Mutations in a nanobody designed against hypoxanthine phosphoribosyltransferase

The target is hypoxanthine phosphoribosyltransferase, with the sequence: MQDVFSNVEKTLLTEAQIKIRIAEMARQITEDYKDKNLLMVGVLKGSVVFMTDLMRALDINCKIDFMAVSSYGKGTKSSGNLNIQMDLRKDVMGYDVLIAEDILDSGCTLSKVKELIMTRKPASLKIAAFLDKPSRRTVDIKIDYTGFEIPDEFVVGYGLDFDEDYRNLPFIGVLKPEAYEST

The starting nanobody, numbered sequentially along its chain, is: AVQLQASGGGFVQPGGSLRLSCAASGFTGGKFNGGWFRQAPGKEREFVSYIFYTGGDTYYEDSVKGRFTISRDNSKNTVYLQMNSLRAEDTATYYCAARDIGNPKTYGKLYWGQGTQVTVSS

Modelled complex:
């Protein structure tokens, strides 16, 4: 297990940088939602660290909920469908919903989640992404609050994983190519 | 175009002081959060200090708390870092960095200035 962490080539974003950015985002969100009914929705599992740190930095009341989704099966058909493994417990009708996402690269899954939540008639729906990797984007999706724009590198930490490892790193690190290309 | 001009670096003996300045231009409505990072040779760039435009909240890396003070003059669009009780380990290139808080389209982007060298040696 400790040998797994040796695969981290460098730190892209330090714990201190992340803490400051969360505070900046929280200040903006506090101002934007002060007269609204905020419900933060985290998409499990990667967003859990980002969403909870952001929530705890807000100066307004907010409610939270979670969902877990996956693609069906293999092949091209499953890439267009959303399998809900755990749905929201709260009725979102009338809430000002803010989706918290750990990383937005292709945007395909998040686009489907956004469409699904819109059918449930929230008062508004916006997206806060901790990391944005626009070089990998394949759909047209708007991010309303962006933590960091990052280069096309394989990142882990702060909730982001490779094969469930690295989630507990307090920073964003870049994996060595041999850690993910040969597996 | 956003520009950040850092100055005030130099050579100083341990226990000495320096004041860094970062003059900013091109931010939307003159509104930016800004601060300082540093990088010693062979090491990763590390956070030093940051100050918010609204309310003036300040943040410091633990190793500089009590020795460094960040401040700003919004009429001059300038951020300052007063560095006191300097130590050899404070030797680094110091970079000014800022985020445009007046333009949602650049919300995630951190702008960087040129580095200014601080050398602390006896």
């Amino acid at each position: 297990m400790q040998d797994v962490f040796s695969n981290v080539e460098k730190t892209l974003l330090t714990e201190a940088q992340i803490k400051i950015r969360i505070a900046e985002m929280a200040r903006q969100i506090t101002e934007d939602y002060k007269d609204k009914n905020l419900l933060m929705v985290g998409v499990l599992k990667g967003s859990v660290v980002f969403m909870t740190d952001l929530m705890r930095a807000l100066d307004i009341n907010c409610k939270i909920d979670f969902m877990a989704v996956s693609s069906y099966g293999k092949g091209t058909k499953s890439s267009g469908n959303l399998n809900i493994q755990m749905d929201l417990r709260k009725d979102v009708m009338g809430y000002d919903v803010l989706i918290a996402e750990d990383i937005l690269d292709s945007g395909c899954t998040l686009s489907k989640v956004k469409e699904l939540i819109m059918t449930r008639k929230p008062a508004s729906l916006k997206i806060a992404a901790f990391l944005d990797k626009p070089s990998r984007r394949t759909v047209d999706i708007k991010i309303d609050y962006t933590g960091f724009e990052i280069p096309d590198e394989f990142v882990v930490g702060y909730g982001l994983d490779f094969d469930e490892d690295y989630r507990n790193l307090p920073f964003i690190g870049v994996l060595k190519p041999e850690a993910y290309e040969s597996t | 175009a956003v520009q950040l001009q850092a100055s005030g670096g130099g050579f100083v003996q341990p226990g000495g002081s320096l004041r860094l300045s970062c003059a900013a231009s091109g931010f939307t409505g003159g509104k930016f959060n800004g601060g300082w990072f540093r990088q010693a040779p062979g090491k990763e760039r590390e956070f030093v200090s940051y100050i918010f435009y609204t309310g003036g909240d300040t943040y410091y890396e633990d190793s500089v708390k009590g020795r460094f003070t960040i401040s700003r003059d919004n009429s001059k669009n300038t951020v300052y870092l007063q560095m006191n009780s300097l130590r050899a380990e404070d030797t680094a290139t110091y970079y000014c960095a800022a985020r445009d808080i007046g333009n949602p389209k650049t919300y995630g982007k951190l702008y960087w200035g040129q580095g200014t060298q601080v050398t602390v040696s006896s």

All structures and binding outcomes described here are computed predictions, and none has been measured.

Candidate 1 carries F52H and Y59I in CDR2 and G108N in CDR3. Its parent, the starting nanobody, cannot be placed reliably on the target, so the original residues have no assignable contacts. The candidate is predicted to bind worse. Its placement is also uncertain, leaving no structural explanation, and the mutations are dropped.

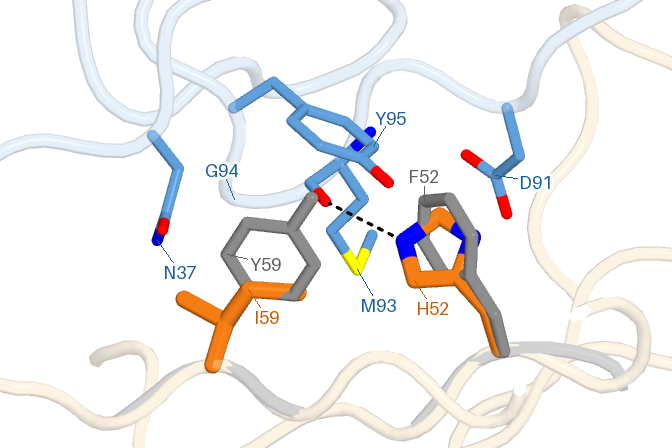
F52H and Y59I are shown with the old binder laid onto the new pose, with old side chains in gray, new ones in orange and target residues N37, D91, M93, G94 and Y95 in blue. These views use one predicted model apiece and draw its polar contacts as dashes; the description keeps to bonds found in a majority of the models.

Candidate 2 makes Y59W in CDR2 and P104S in CDR3, again at positions without defined contacts. It scores above the starting nanobody and becomes the parent. A binding pose now emerges, in which W59 rests against I20 and A23 on a target helix, while S104 makes no lasting contact. The broad indole ring plausibly suits this nonpolar patch, although removing a proline may also help by freeing the CDR3 backbone.

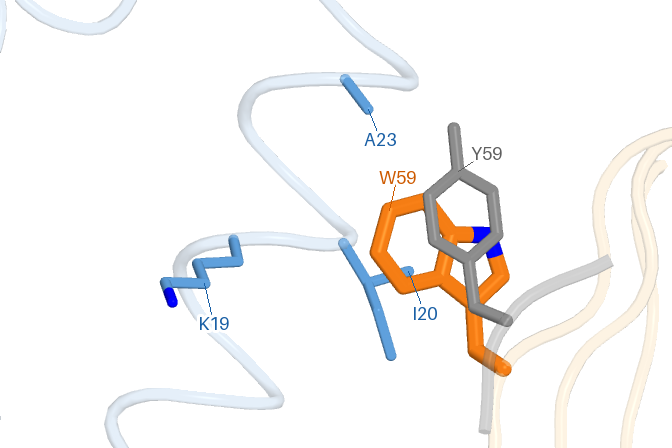
Y59W is shown beside target residues K19, I20 and A23.

Candidate 3 combines W59F, T106Y and G108L. In the parent, W59 covers target I20 and A23, T106 has no regular partner, and G108 grazes target R21 and T146. The modelled interaction gets much weaker, and the parent is kept. No reliable pose remains. A leucine may be hard to fit where glycine lay close to the target, but its effect cannot be separated from those of the two aromatic substitutions.

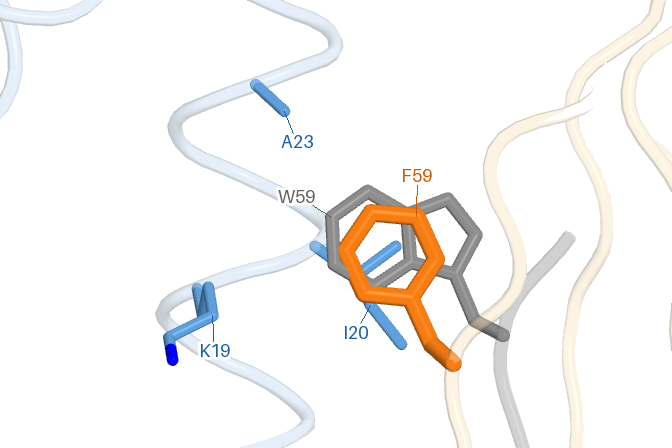
W59F is shown with target residues K19, I20 and A23.

Candidate 4 introduces F52L, D57I and W59Y, all in CDR2. The parent's F52 lies against target A23, E24 and R27, its D57 forms a salt bridge with R27, and its W59 contacts I20 and A23. This candidate scores far below the parent and is discarded. It has no dependable placement on the target. Isoleucine cannot pair with the positive charge of R27, so loss of the salt bridge is one likely contributor.

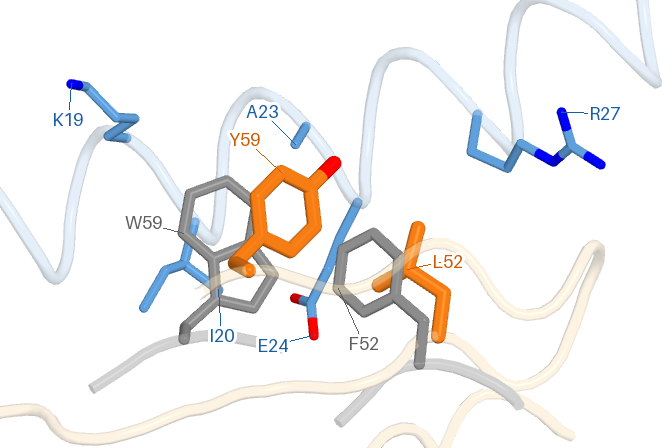
F52L and W59Y are shown near target residues K19, I20, A23, E24 and R27.

Candidate 5 combines F52L and W59Y with T54I, also in CDR2. F52 and W59 start with the contacts just described, and T54 only brushes target R27. The candidate is predicted to bind better, and all three mutations pass into the new parent. L52 sits against target E24 and R27, I54 against R27 and E31, and Y59 against A23, while the nanobody's Y107 gains contact with target T146. Arginine and glutamate have nonpolar stretches beneath their charged tips, which isoleucine probably covers better than threonine does. Comparison with candidate 4 shows that F52L and W59Y are tolerable together, but not whether keeping D57 or gaining I54 matters more.

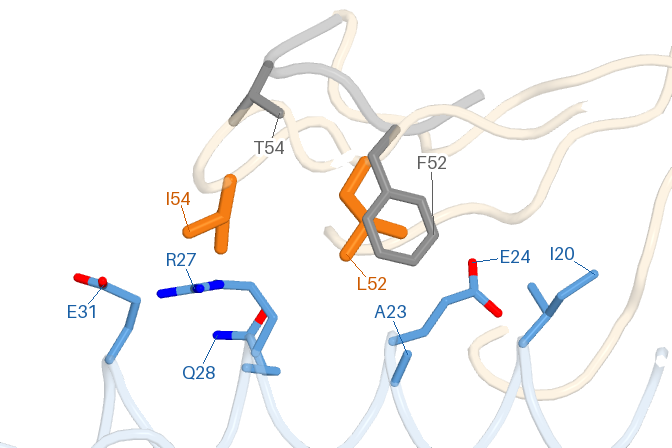
F52L and T54I are shown with target residues including E24, R27 and E31.

Candidate 6 has the single mutation Y53W, at a CDR2 residue with no persistent target contact. The modelled interaction gets weaker, so tyrosine stays. W53 does not engage the target either, and the contacts do not account for the decline.

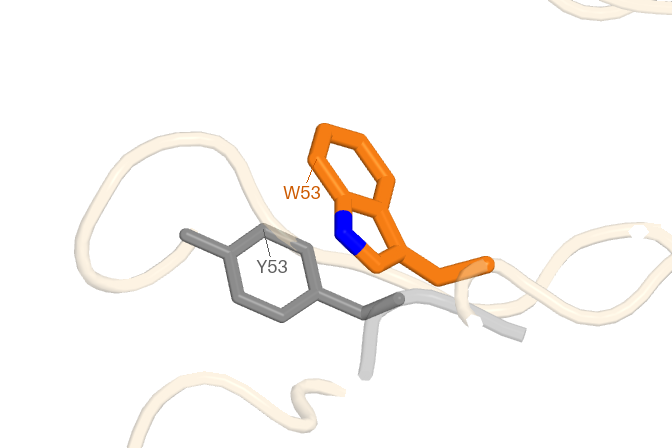
Y53W is shown with no target residue near enough to draw.

Candidate 7 alters CDR3 with R99I, I101T and Y107Q. The parent's R99 lies against target R21 and E24, forming a salt bridge with E24 despite the nearby positive charge of R21. I101 has no consistent partner, and Y107 touches target R21, Y145 and T146. Predicted binding is far worse, and the parent stands. I99 now meets target F148, while Q107 contacts Y145 and T146 and hydrogen bonds to the T146 backbone. Elsewhere, the nanobody's Y59 reaches target I20, and its G108 forms a backbone hydrogen bond with target E149. However, its Y50 loses both packing and a hydrogen bond with E24, and L52 leaves R27. The new contacts apparently cannot compensate for the disruption around target E24.

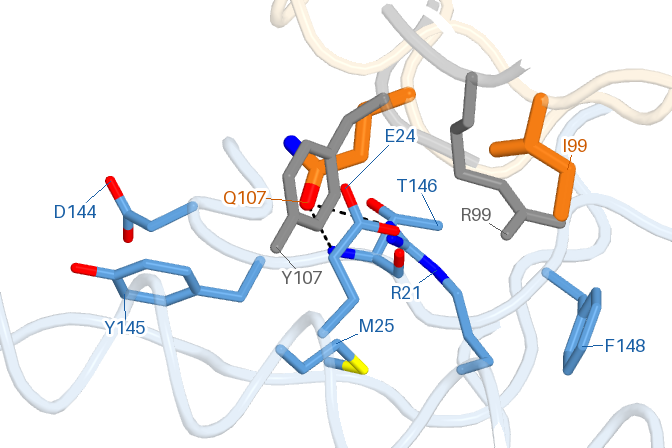
Y107Q and R99I are shown among target residues including R21, E24, Y145, T146 and F148.

Candidate 8 carries L52F, I54V and N103D. Beforehand, L52 contacts target E24 and R27, I54 contacts R27 and E31, and N103 in CDR3 makes no stable contact. The candidate scores far below the parent and is not retained. Its pose is unresolved. A bulkier ring at 52 and a shorter side chain at 54 might fit the helix less well, though the added charge in CDR3 could also contribute.

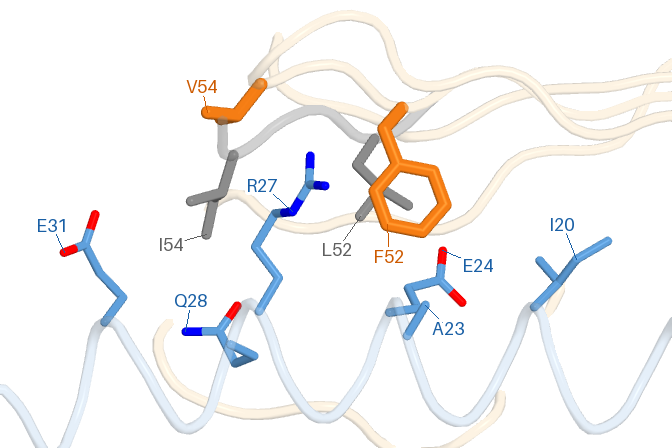
L52F and I54V are shown with target residues including E24, R27 and E31.

Candidate 9 makes only L52I, replacing the leucine that lies across target E24 and R27 with its isomer. The modelled interaction becomes much weaker, and leucine is kept. I52 touches E24 but no longer R27. The nanobody's Y59 moves from target A23 to I20, and its Y107 loses target T146 and gains Q28. Since size and hydrophobicity hardly change, shape is the likely cause: isoleucine branches nearer the backbone and may alter how CDR2 seats on the helix.

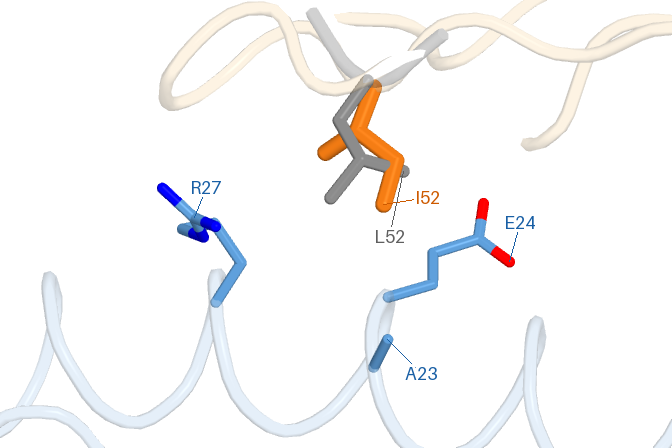
L52I is shown beside target residues A23, E24 and R27.

Candidate 10 makes only R99L, at the arginine that contacts target R21 and forms a salt bridge with E24. It is predicted to bind far worse and is dropped. The nanobody can no longer be positioned with confidence. This single mutation isolates the importance of R99, and suggests that pairing with E24 outweighs any repulsion from R21.

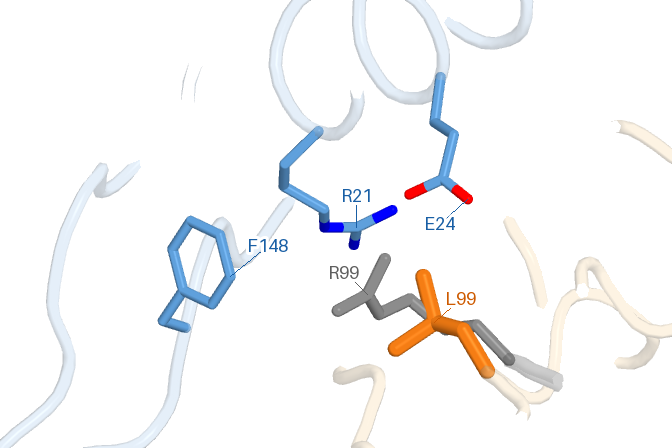
R99L is shown with target residues R21, E24 and F148.

Candidate 11 restores two starting residues through L52F and I54T, and adds I101V. In the parent, L52 and I54 together span target E24, R27 and E31, while I101 makes no sustained contact. The candidate scores far below the parent, which is retained. No trustworthy pose is found. The result fits a benefit from the L52 and I54 pair, although F52 and T54 did support a pose in candidate 2, alongside W59 and I101.

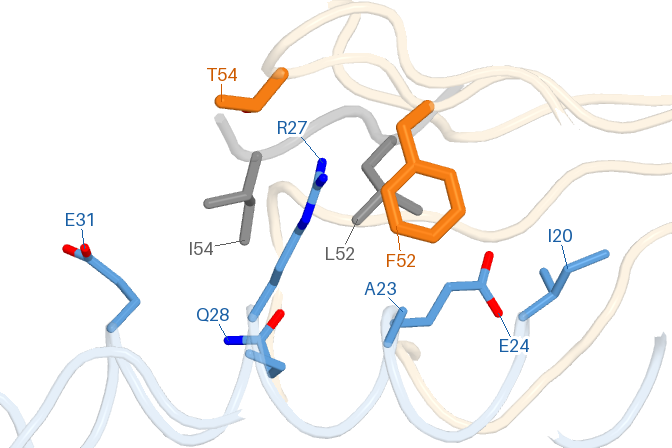
L52F and I54T are shown near target residues including E24, R27 and E31.

Candidate 12 introduces G102A at a CDR3 position with no regular target contact. The modelled interaction gets stronger, and this candidate becomes the parent. A102 also lacks a partner, so the contacts do not explain the gain. Alanine allows fewer backbone conformations than glycine and may steady the loop.

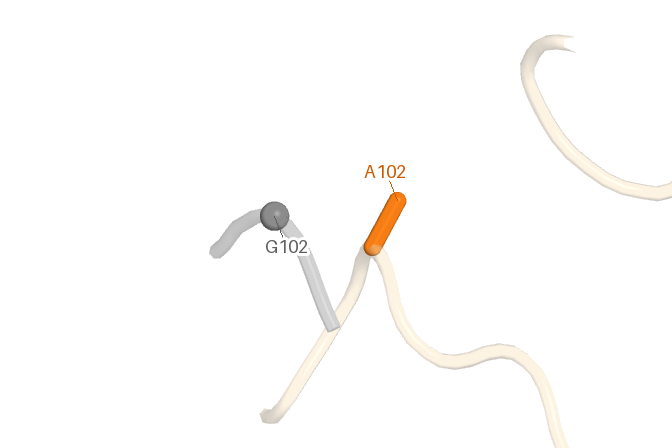
G102A is shown with no target residue close enough to include.

Candidate 13 pairs D57E with R99G. The parent's D57 forms a salt bridge with target R27 while lying near the like charge of target D59, and R99 contacts target R21 and pairs with E24. The candidate is predicted to bind far worse, and neither mutation is kept. E57 preserves the aspartate's interactions, but G99 loses hold of the target and the pose shifts. The nanobody's L52 slips from E24 and R27 to A23, its S104 gains a backbone hydrogen bond to target R21, and its K105 meets target Q28. Given candidate 10, removal of the arginine is the likelier cause.

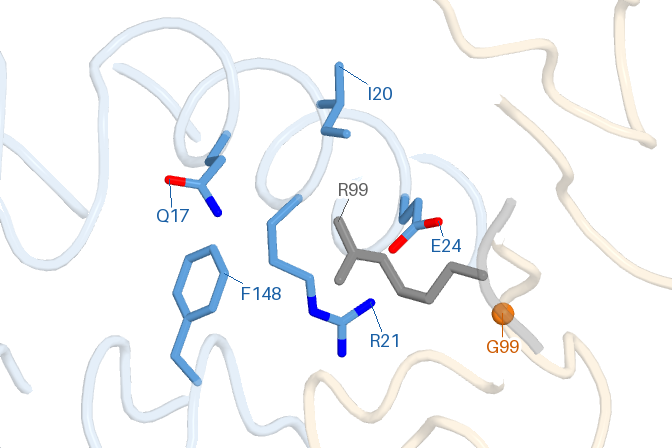
R99G is shown with target residues Q17, I20, R21, E24 and F148.

Candidate 14 combines L52F, D57N and Y59D. In the parent, L52 touches target E24 and R27, D57 pairs with R27, and Y59 rests on target A23. The modelled interaction is much weaker, leaving the parent in place. F52 contacts A23, E24 and R27, N57 touches R27 without a salt bridge, and the nanobody's new D59 forms a salt bridge with target K19. Meanwhile, I54 loses both R27 and E31. The new charge pair seems a poor exchange for what is lost around R27, though no one mutation can be blamed.

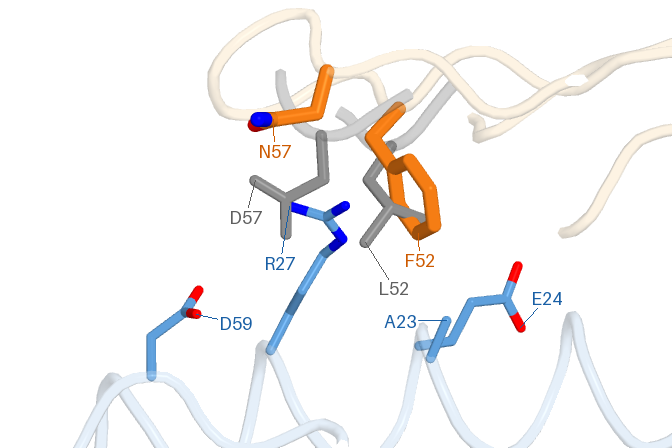
L52F and D57N are shown beside target residues A23, E24, R27 and D59.

Candidate 15 carries Y50W in CDR2 and G108M in CDR3. The parent's Y50 lies against target I20 and E24 and hydrogen bonds to E24, while G108 just reaches target F148. The candidate scores about level with the parent, which stays. W50 keeps the I20 contact and the hydrogen bond, presumably through its ring NH, but neither it nor L52 retains packing against E24. M108 adds contacts with target T146 and E149, so gains and losses may cancel.

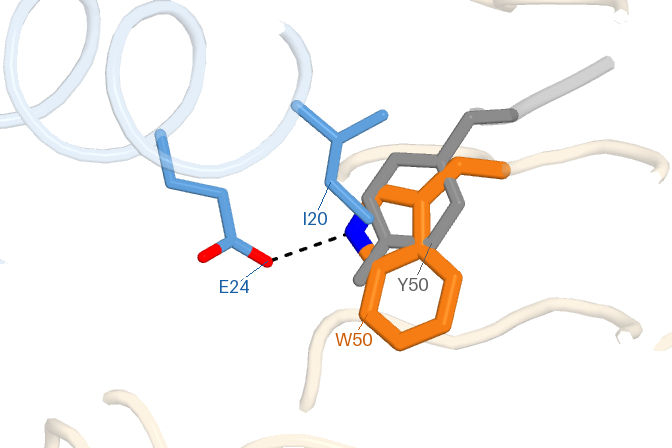
Y50W is shown with target residues I20 and E24.

The best design overall is candidate 12, which differs from the start by F52L, T54I, G102A and P104S, with position 59 having returned to tyrosine. It is predicted to bind far better than the starting nanobody, and its interface is modelled with moderate confidence. Its sequence is: AVQLQASGGGFVQPGGSLRLSCAASGFTGGKFNGGWFRQAPGKEREFVSYILYIGGDTYYEDSVKGRFTISRDNSKNTVYLQMNSLRAEDTATYYCAARDIANSKTYGKLYWGQGTQVTVSS

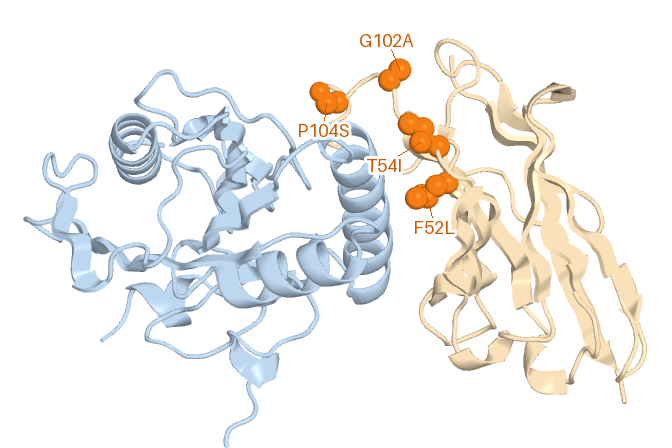
The final complex is shown with the target in pale blue, the nanobody in pale orange and the side chains that differ from the start as orange spheres.

The predictions favor a binder that follows the target's helical surface from A16 to E31 and supplies partners for its charged E24 and R27. Target E24 receives a salt bridge from the nanobody's R99 and hydrogen bonds from Y50 and from N33 in CDR1. Position 99 therefore favors arginine, and position 50 an aromatic hydrogen bond donor. Target R27 pairs with an acidic side chain at 57, aspartate in the best design, while leucine at 52 and isoleucine at 54 provide nonpolar cover along E24, R27 and E31. Aromatic residues complete the interface, with framework F47 on target A16 and I20, Y59 on A23, and Y107, in the final model, on the target loop residue E149. Away from direct contact, alanine is favored over glycine at 102, and tyrosine over tryptophan at 53.

The predictions most clearly disfavor replacing R99 with a nonpolar residue or putting isoleucine at 52. Removing the charge at 57 and shortening I54 also accompany large predicted losses, though only in combination with other mutations. New contacts at the edges of the site do not appear to make up for those lost at target E24 and R27.